User: Here is the target, an iron-sulfur cluster carrier protein: MVNKGQIEEVLSKIVDPEIGLPITEMKLVDKIDINEKGEVSIEFHLTAPFCPPIFALHIAEEIKKNVSGIEGVKDVKVTLKGHYMAEAINKMVNKKK

And here is the starting antibody Fv: VH: QVQLQESGPGLVKPSETLSLTCTVSGFSSRGYSLHWVRQAPGKGLEWLGVILGSGRTYYNTPFTSRLTISVDTSKNQFSLKLSSVTAADTAVYYCARGRYGIIDHWGQGTLVTVSS VL: EIVLTQSPDFQSVTPKEKVTITCRASQSIGIYLHWYQQKPDQSPKLLIKHATTLESGIPSRFSGSGSGTDFTLTINSLEAEDAATYYCQQSLDYPLTFGQGTKLEIK

In silico complex, binder last:
């Protein structure tokens, strides 16, 4: 069973490209939810609502990619909040396969 | 209190490497980016590249093979190296501070002339 | 890369006039458009960020408008000190790009 600690360790390796610090150290991760089916939901924000979309999308995709690689994770939903282009970014990162 | 000062040789011979230093003060390089922008005499602004707080760099397309931007945080210094220069590289070179693609402080600029 | 085209290239204007400078992007850039002023023999200075937001210390006679591909810088009552070259710049994507500039001269 995947737990919050495993997810937090993975997230701690993801760095904000402009600031150069892990997103967990910057306190950008707002919520981590895990259910019994191995479905993970992660909410995060960025330091500025107009952060360049290329950086916002990069961070969202790194979250999804790295959390999806954890043994026992079945699905990952990533939600960016408070960004000017959040709806578009969330749609792109959470697209079905 | 935010200050950026360009320094380096004002004259560079063709085919050699143009090397400039930007000394910064009044802010922490973490959370900010350093940009290099140049302006040929009588011409407009040309963005050359950036180094981000993470150390990641982006260079303007024509310069990707010739340009290196680096940082020495222990000296509060940023460097520009542009190799294989020609007369077309004669310009005023600015270092500038930015965040998220917006440049909010500029150095005074230094003229570099490429001539035999 | 995103090309920014300014209009006009040059304008000779009388003090107290309203002046309008335009910037057109080769693709939609949302509000990721900024304006700079460069007075003769000086470094550029940030005037407006995100299309409409005045930078601290900039006189209220300056304003910006637009989004997407078409942007406007307006000087409502030109002062002699506003003689300068004005540049737009986009920050949507790298490489960052500037418009070619608009030079204002005062009679």

Where do they meet?

Expert: The heavy chain mainly covers the target's loop around Pro17, Glu18 and Ile19. The light chain meets loop residues Phe50 and Tyr84, and Pro53 and Phe55 in a helix. Antibody residues carry H: or L: and are numbered sequentially along each chain; target residues have no prefix. All structures and binding effects here are computed, not measured.

User: What does H:p.Gly31Phe do?

Expert: It is predicted to diminish binding. This CDR-H1 glycine grazes Glu18 and Ile19. A ring may not fit there, but the variant's pose is too uncertain to tell. The start remains the current lead.

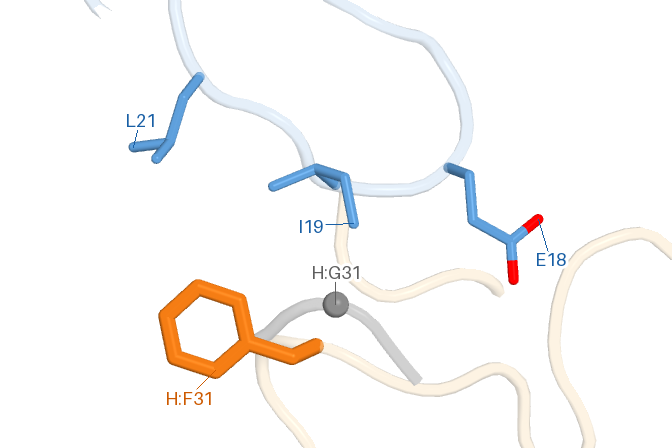
H:p.Gly31Phe near Glu18, Ile19 and Leu21, with the old side chain gray, the new one orange and target residues blue. Each close-up shows one of several predicted models, with close polar atoms joined by dashes; the text goes by what most predictions agree on, which may be fewer bonds.

User: And L:p.Leu92Phe/L:p.Leu96Trp?

Expert: Predicted affinity rises sharply, making this the current lead. In CDR-L3, L:Phe92 keeps leucine's contact with Pro53 and adds Met85. L:Trp96 rests against Pro52, where leucine had no stable contact. L:Tyr32 also reaches Pro52, and H:Gly31 gains a backbone hydrogen bond with Ile19, though some heavy-chain packing disappears. Aromatic faces generally suit proline rings, but this design cannot separate the substitutions.

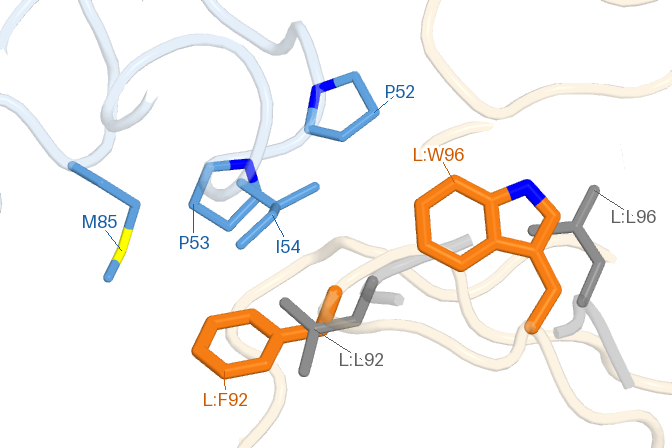
L:p.Leu92Phe/L:p.Leu96Trp with Pro52, Pro53, Ile54 and Met85.

User: How does H:p.Gly53Arg/L:p.Ile31Leu compare?

Expert: It ranks worse and is dropped. In CDR-H2, H:Arg53 keeps glycine's backbone bond to Glu18 and adds packing against Ile19, while L:Leu31 meets Phe50 and Tyr84 as isoleucine did. However, backbone bonds from H:Gly31 to Ile19 and H:Ser54 to Pro17 vanish, perhaps because arginine crowds the loops.

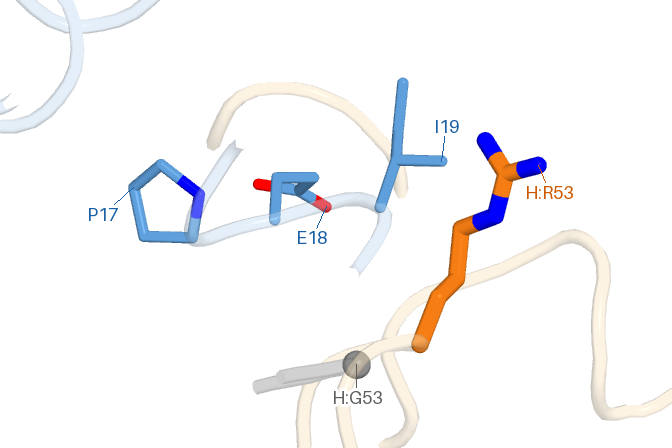
H:p.Gly53Arg with Pro17, Glu18 and Ile19.

User: What about L:p.Ser91Trp?

Expert: The modelled interface deteriorates, so serine stays. It only brushes Pro52 and Pro53, whereas tryptophan presses against Phe50 and Pro52. L:Tyr32 loses its Pro52 contact and its hydrogen bond to the Cys51 backbone, suggesting that the ring displaces a useful neighbour.

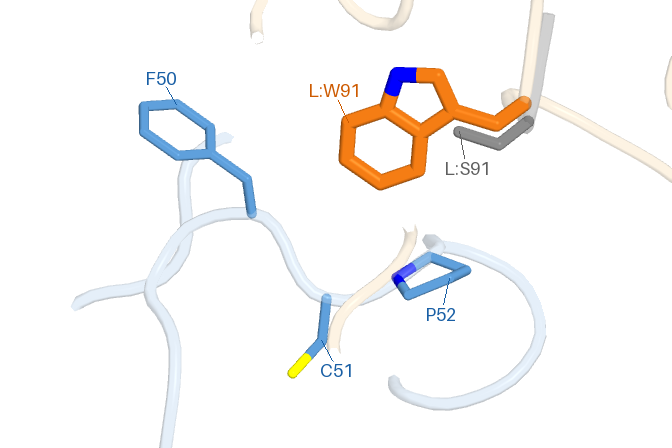
L:p.Ser91Trp with Phe50, Cys51 and Pro52.

User: How does H:p.Tyr32Ala/H:p.Leu52Ile fare?

Expert: It ranks far worse. In the current lead, H:Tyr32 skims Glu18 and H:Leu52 lies against Pro17 and Phe55. The variant cannot be placed reliably, so contacts offer no explanation, and neither substitution can be singled out.

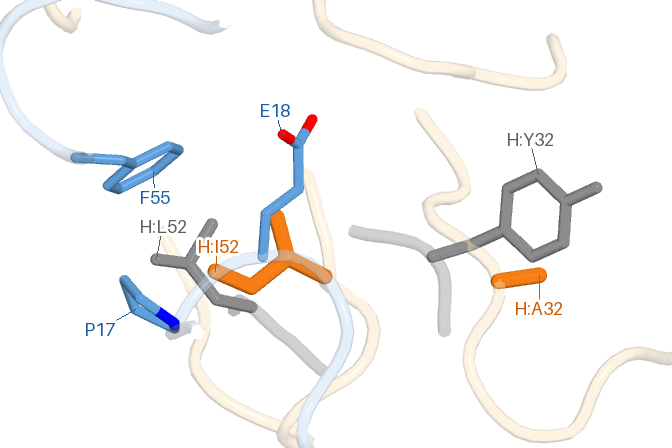
H:p.Tyr32Ala/H:p.Leu52Ile with Pro17, Glu18 and Phe55.

User: And H:p.Gly101Ala/L:p.Phe92Met?

Expert: Predicted affinity falls steeply, and the current lead stands. H:Gly101 in CDR-H3 lightly touches Glu18 and Pro52, while L:Phe92 covers Pro53 and Met85. No dependable pose emerges for the variant. CDR-H3 might need glycine's small size or flexibility, but that is conjecture.

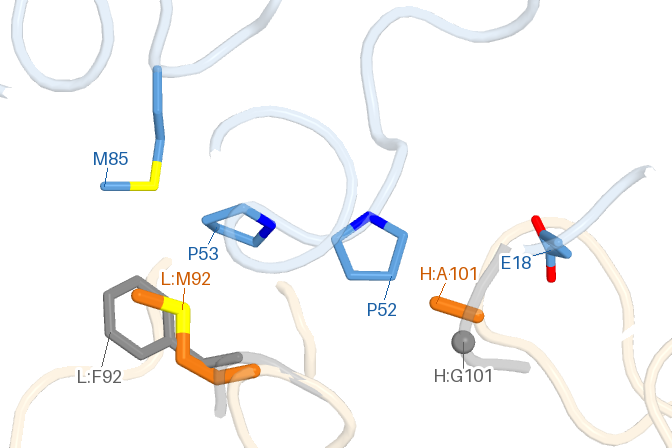
H:p.Gly101Ala/L:p.Phe92Met with Glu18, Pro52, Pro53 and Met85.

User: What happens with L:p.Phe92Leu?

Expert: It ranks about the same, so phenylalanine stays. Leucine holds Pro53 but loses Met85. Since this design differs from the start only by L:Trp96, tryptophan appears to supply most of the earlier gain. Contacts do not fully explain why: its Pro52 packing disappears here, as does the hydrogen bond from H:Ser33 to Glu18.

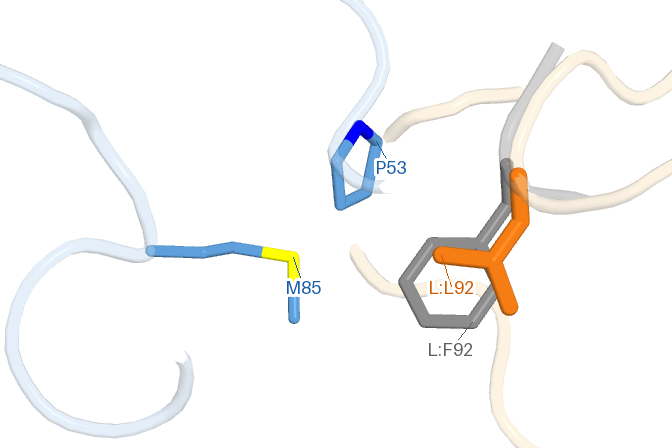
L:p.Phe92Leu with Pro53 and Met85.

User: What does H:p.Leu52Tyr do?

Expert: This substitution is predicted to diminish binding and is set aside. Tyrosine retains Pro17 and Phe55 and adds Glu18, but hydrogen bonds from H:Ser33 to Glu18 and H:Gly31 to Ile19 are lost. Its bulk may disturb the fit of CDR-H1.

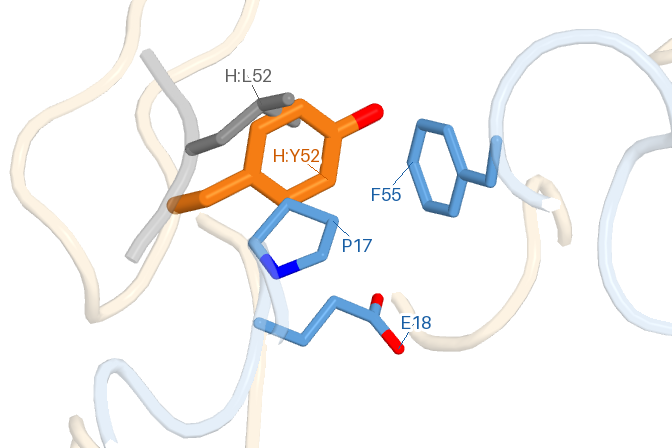
H:p.Leu52Tyr with Pro17, Glu18 and Phe55.

User: How about H:p.Tyr100Asn/L:p.Phe92Met?

Expert: The modelled interface improves, and this becomes the current lead. H:Asn100 keeps the backbone bond to Glu18 but gives up tyrosine's hydrogen bond to Thr47 and packing against Ala48 and Cys51. L:Met92 contacts Pro53 and Met85 like phenylalanine. These contacts do not explain the gain, and neither substitution earns sole credit. Methionine's acceptance here does suggest that H:Ala101 was the earlier difficulty.

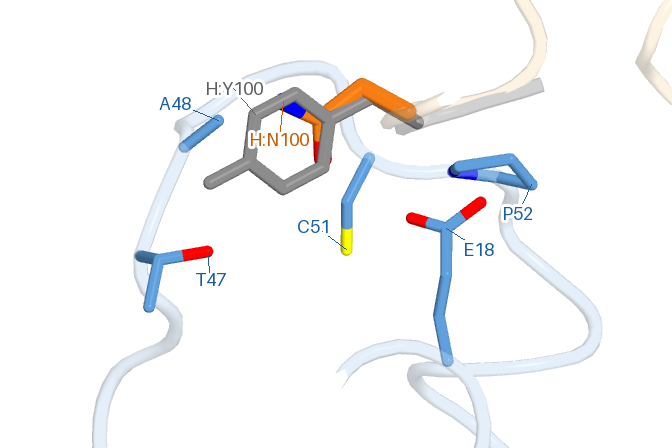
H:p.Tyr100Asn with Glu18, Thr47, Ala48, Cys51 and Pro52.

User: And L:p.Tyr94Phe?

Expert: It is predicted to boost binding and joins the current lead. Both rings lie against Ile54 and Phe55 on the target helix, and H:Arg99 loses an Ile19 contact. Removing the hydroxyl plausibly suits this greasy patch, since burying a polar group is costly.

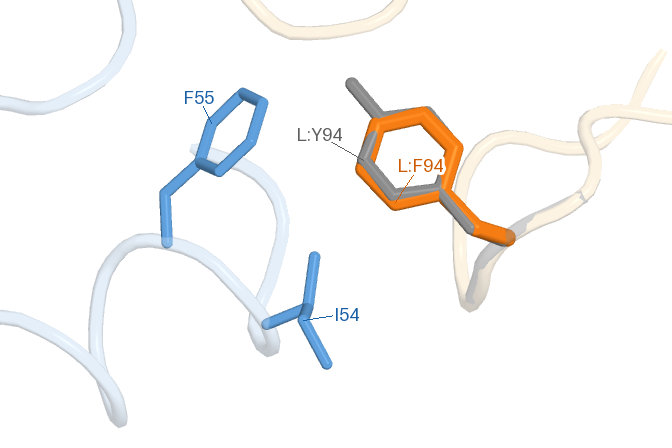
L:p.Tyr94Phe with Ile54 and Phe55.

User: What follows from H:p.Ser33Arg/H:p.Arg56Thr?

Expert: The modelled interface deteriorates badly, so neither is kept. H:Arg33 leans on Glu18 without serine's hydrogen bond, and H:Thr56 loses arginine's faint contact with His58. Despite its complementary charge, arginine may be too long to pair with Glu18 from here, though the two effects are not separated.

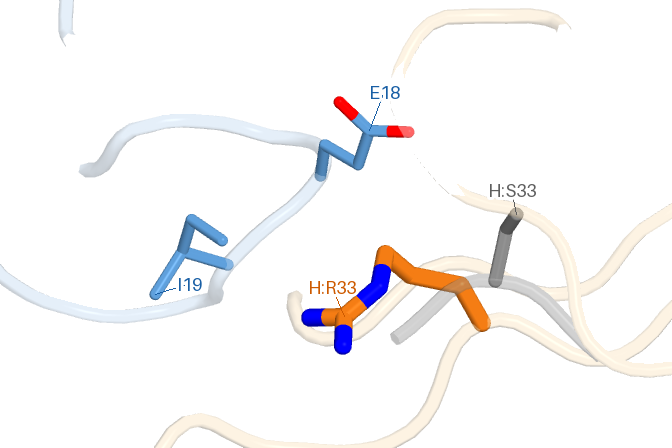
H:p.Ser33Arg with Glu18 and Ile19.

User: What about L:p.Gly30Tyr?

Expert: Predicted affinity is essentially unchanged, and glycine stays. This CDR-L1 position goes from grazing Tyr84 to packing against Met85, so an added contact need not bring a benefit.

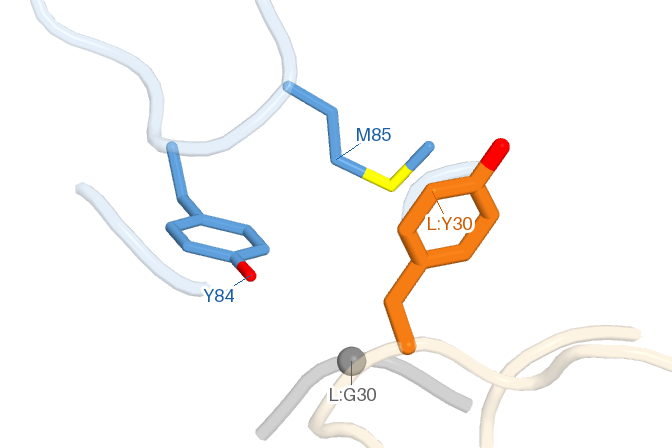
L:p.Gly30Tyr with Tyr84 and Met85.

User: And H:p.Arg30Lys?

Expert: It ranks about level with the current lead, which stands. Arginine skims Gly20 and Leu21, while lysine skims Ile19, consistent with a peripheral position.

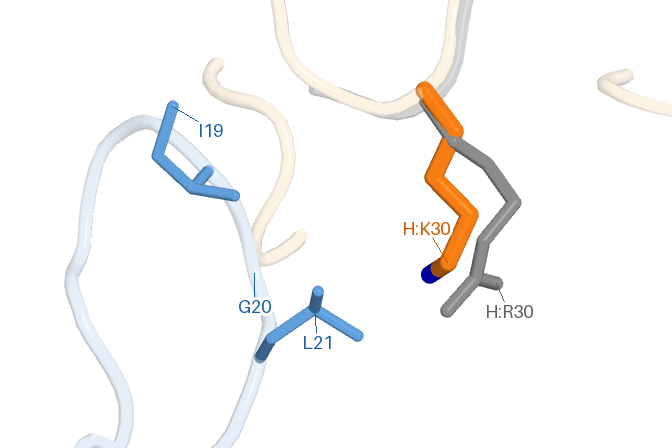
H:p.Arg30Lys with Ile19, Gly20 and Leu21.

User: How does H:p.Gly31Ser/L:p.His50Met compare?

Expert: Predicted affinity falls, and both are dropped. H:Ser31 keeps glycine's slight contact with Ile19 but not Glu18. In CDR-L2, L:Met50 meets Phe50 as histidine did, while Phe50 gains H:Asn100 as a partner and loses L:Ile31. Either substitution could be responsible.

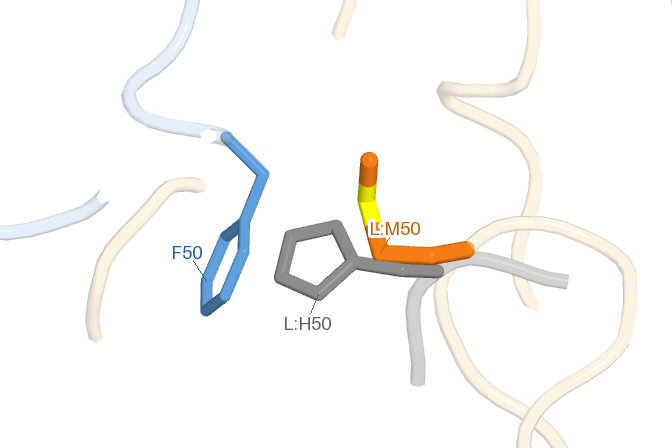
L:p.His50Met with the target's Phe50.

User: What does H:p.Arg30Tyr do?

Expert: The ranking hardly moves, so arginine remains. Its glancing contacts with Gly20 and Leu21 go, and tyrosine makes no lasting replacement. Positive charge therefore seems dispensable here.

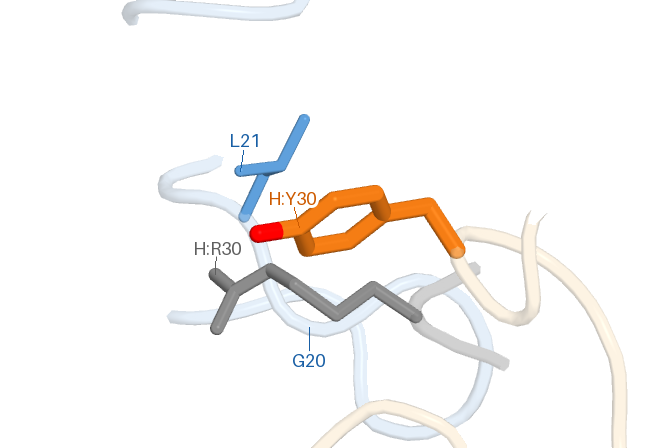
H:p.Arg30Tyr with Gly20 and Leu21.

User: And L:p.Ser91Asp?

Expert: Predicted binding holds roughly steady, leaving the current lead in place. Aspartate brushes Pro52 and Pro53 like serine, while H:Gly31 bonds with Ile19 and H:Asn100 reaches Ala48. Given the tryptophan result, size seems to matter more than charge here.

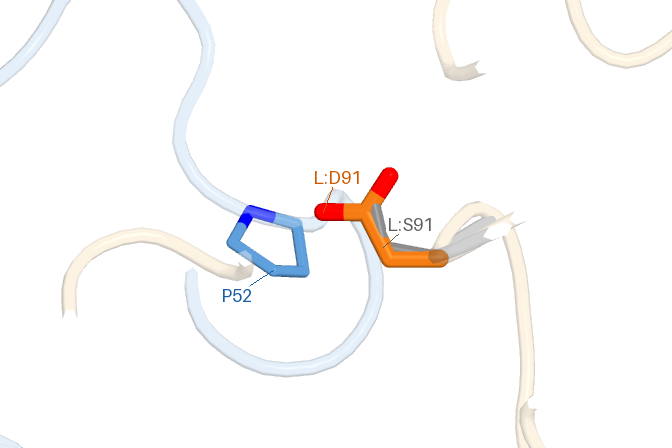
L:p.Ser91Asp with Pro52.

User: How about H:p.Gly53Asn/H:p.Arg99Asn?

Expert: That design ranks far worse. H:Asn53 retains the Glu18 backbone bond and adds packing and a hydrogen bond with Ile19, and H:Arg56 bonds to His58. But H:Asn99 scarcely reaches Glu18, where arginine packed, and H:Ser54 loses its backbone-to-backbone bond with Pro17. That bond also vanishes in the H:Arg53 design, hinting that glycine preserves the loop's fit, although neither design isolates it.

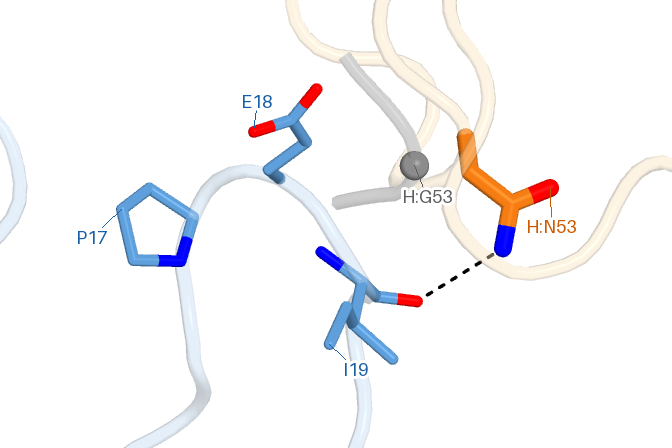
H:p.Gly53Asn with Pro17, Glu18 and Ile19.

User: Which design ranks best overall?

Expert: The one carrying H:p.Tyr100Asn/L:p.Leu92Met/L:p.Tyr94Phe/L:p.Leu96Trp, which ranks far better than the start and has a confidently predicted interface: VH: QVQLQESGPGLVKPSETLSLTCTVSGFSSRGYSLHWVRQAPGKGLEWLGVILGSGRTYYNTPFTSRLTISVDTSKNQFSLKLSSVTAADTAVYYCARGRNGIIDHWGQGTLVTVSS VL: EIVLTQSPDFQSVTPKEKVTITCRASQSIGIYLHWYQQKPDQSPKLLIKHATTLESGIPSRFSGSGSGTDFTLTINSLEAEDAATYYCQQSMDFPWTFGQGTKLEIK

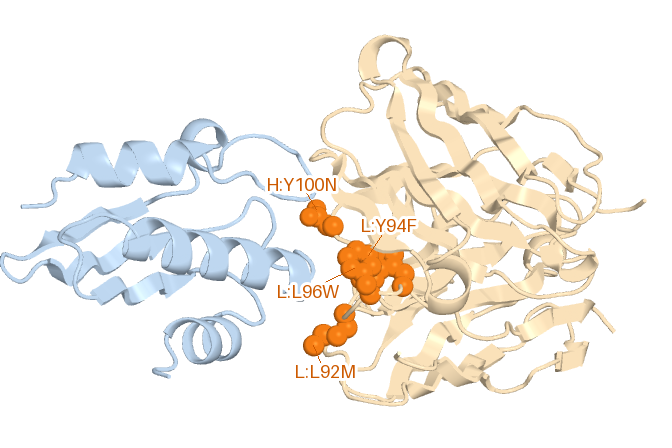
The whole final complex, with the target pale blue, the binder pale orange and side chains that differ from the start as orange spheres.

User: What does this target want from a binder?

Expert: The predictions favor a hydrophobic CDR-L3: L:Trp96 beside Pro52, L:Phe94 against Ile54 and Phe55, and a nonpolar residue such as L:Met92 over Pro53. Nearby, L:Ile31, L:Tyr32 and L:His50 surround Phe50.

At the Glu18 loop, they favor a close, hydrogen-bonded fit from small H:Ser33, H:Gly53 and H:Ser54 and the backbone of H:Asn100, with H:Leu52 and H:Arg99 packed alongside.

They disfavor large rings in place of H:Gly31, H:Leu52 or L:Ser91. Paired substitutions also suggest caution about enlarging H:Ser33, H:Gly53 or H:Gly101, whereas H:Arg30 and L:Gly30 tolerate the changes tried. Extra packing tends to rank worse when it costs neighbouring hydrogen bonds.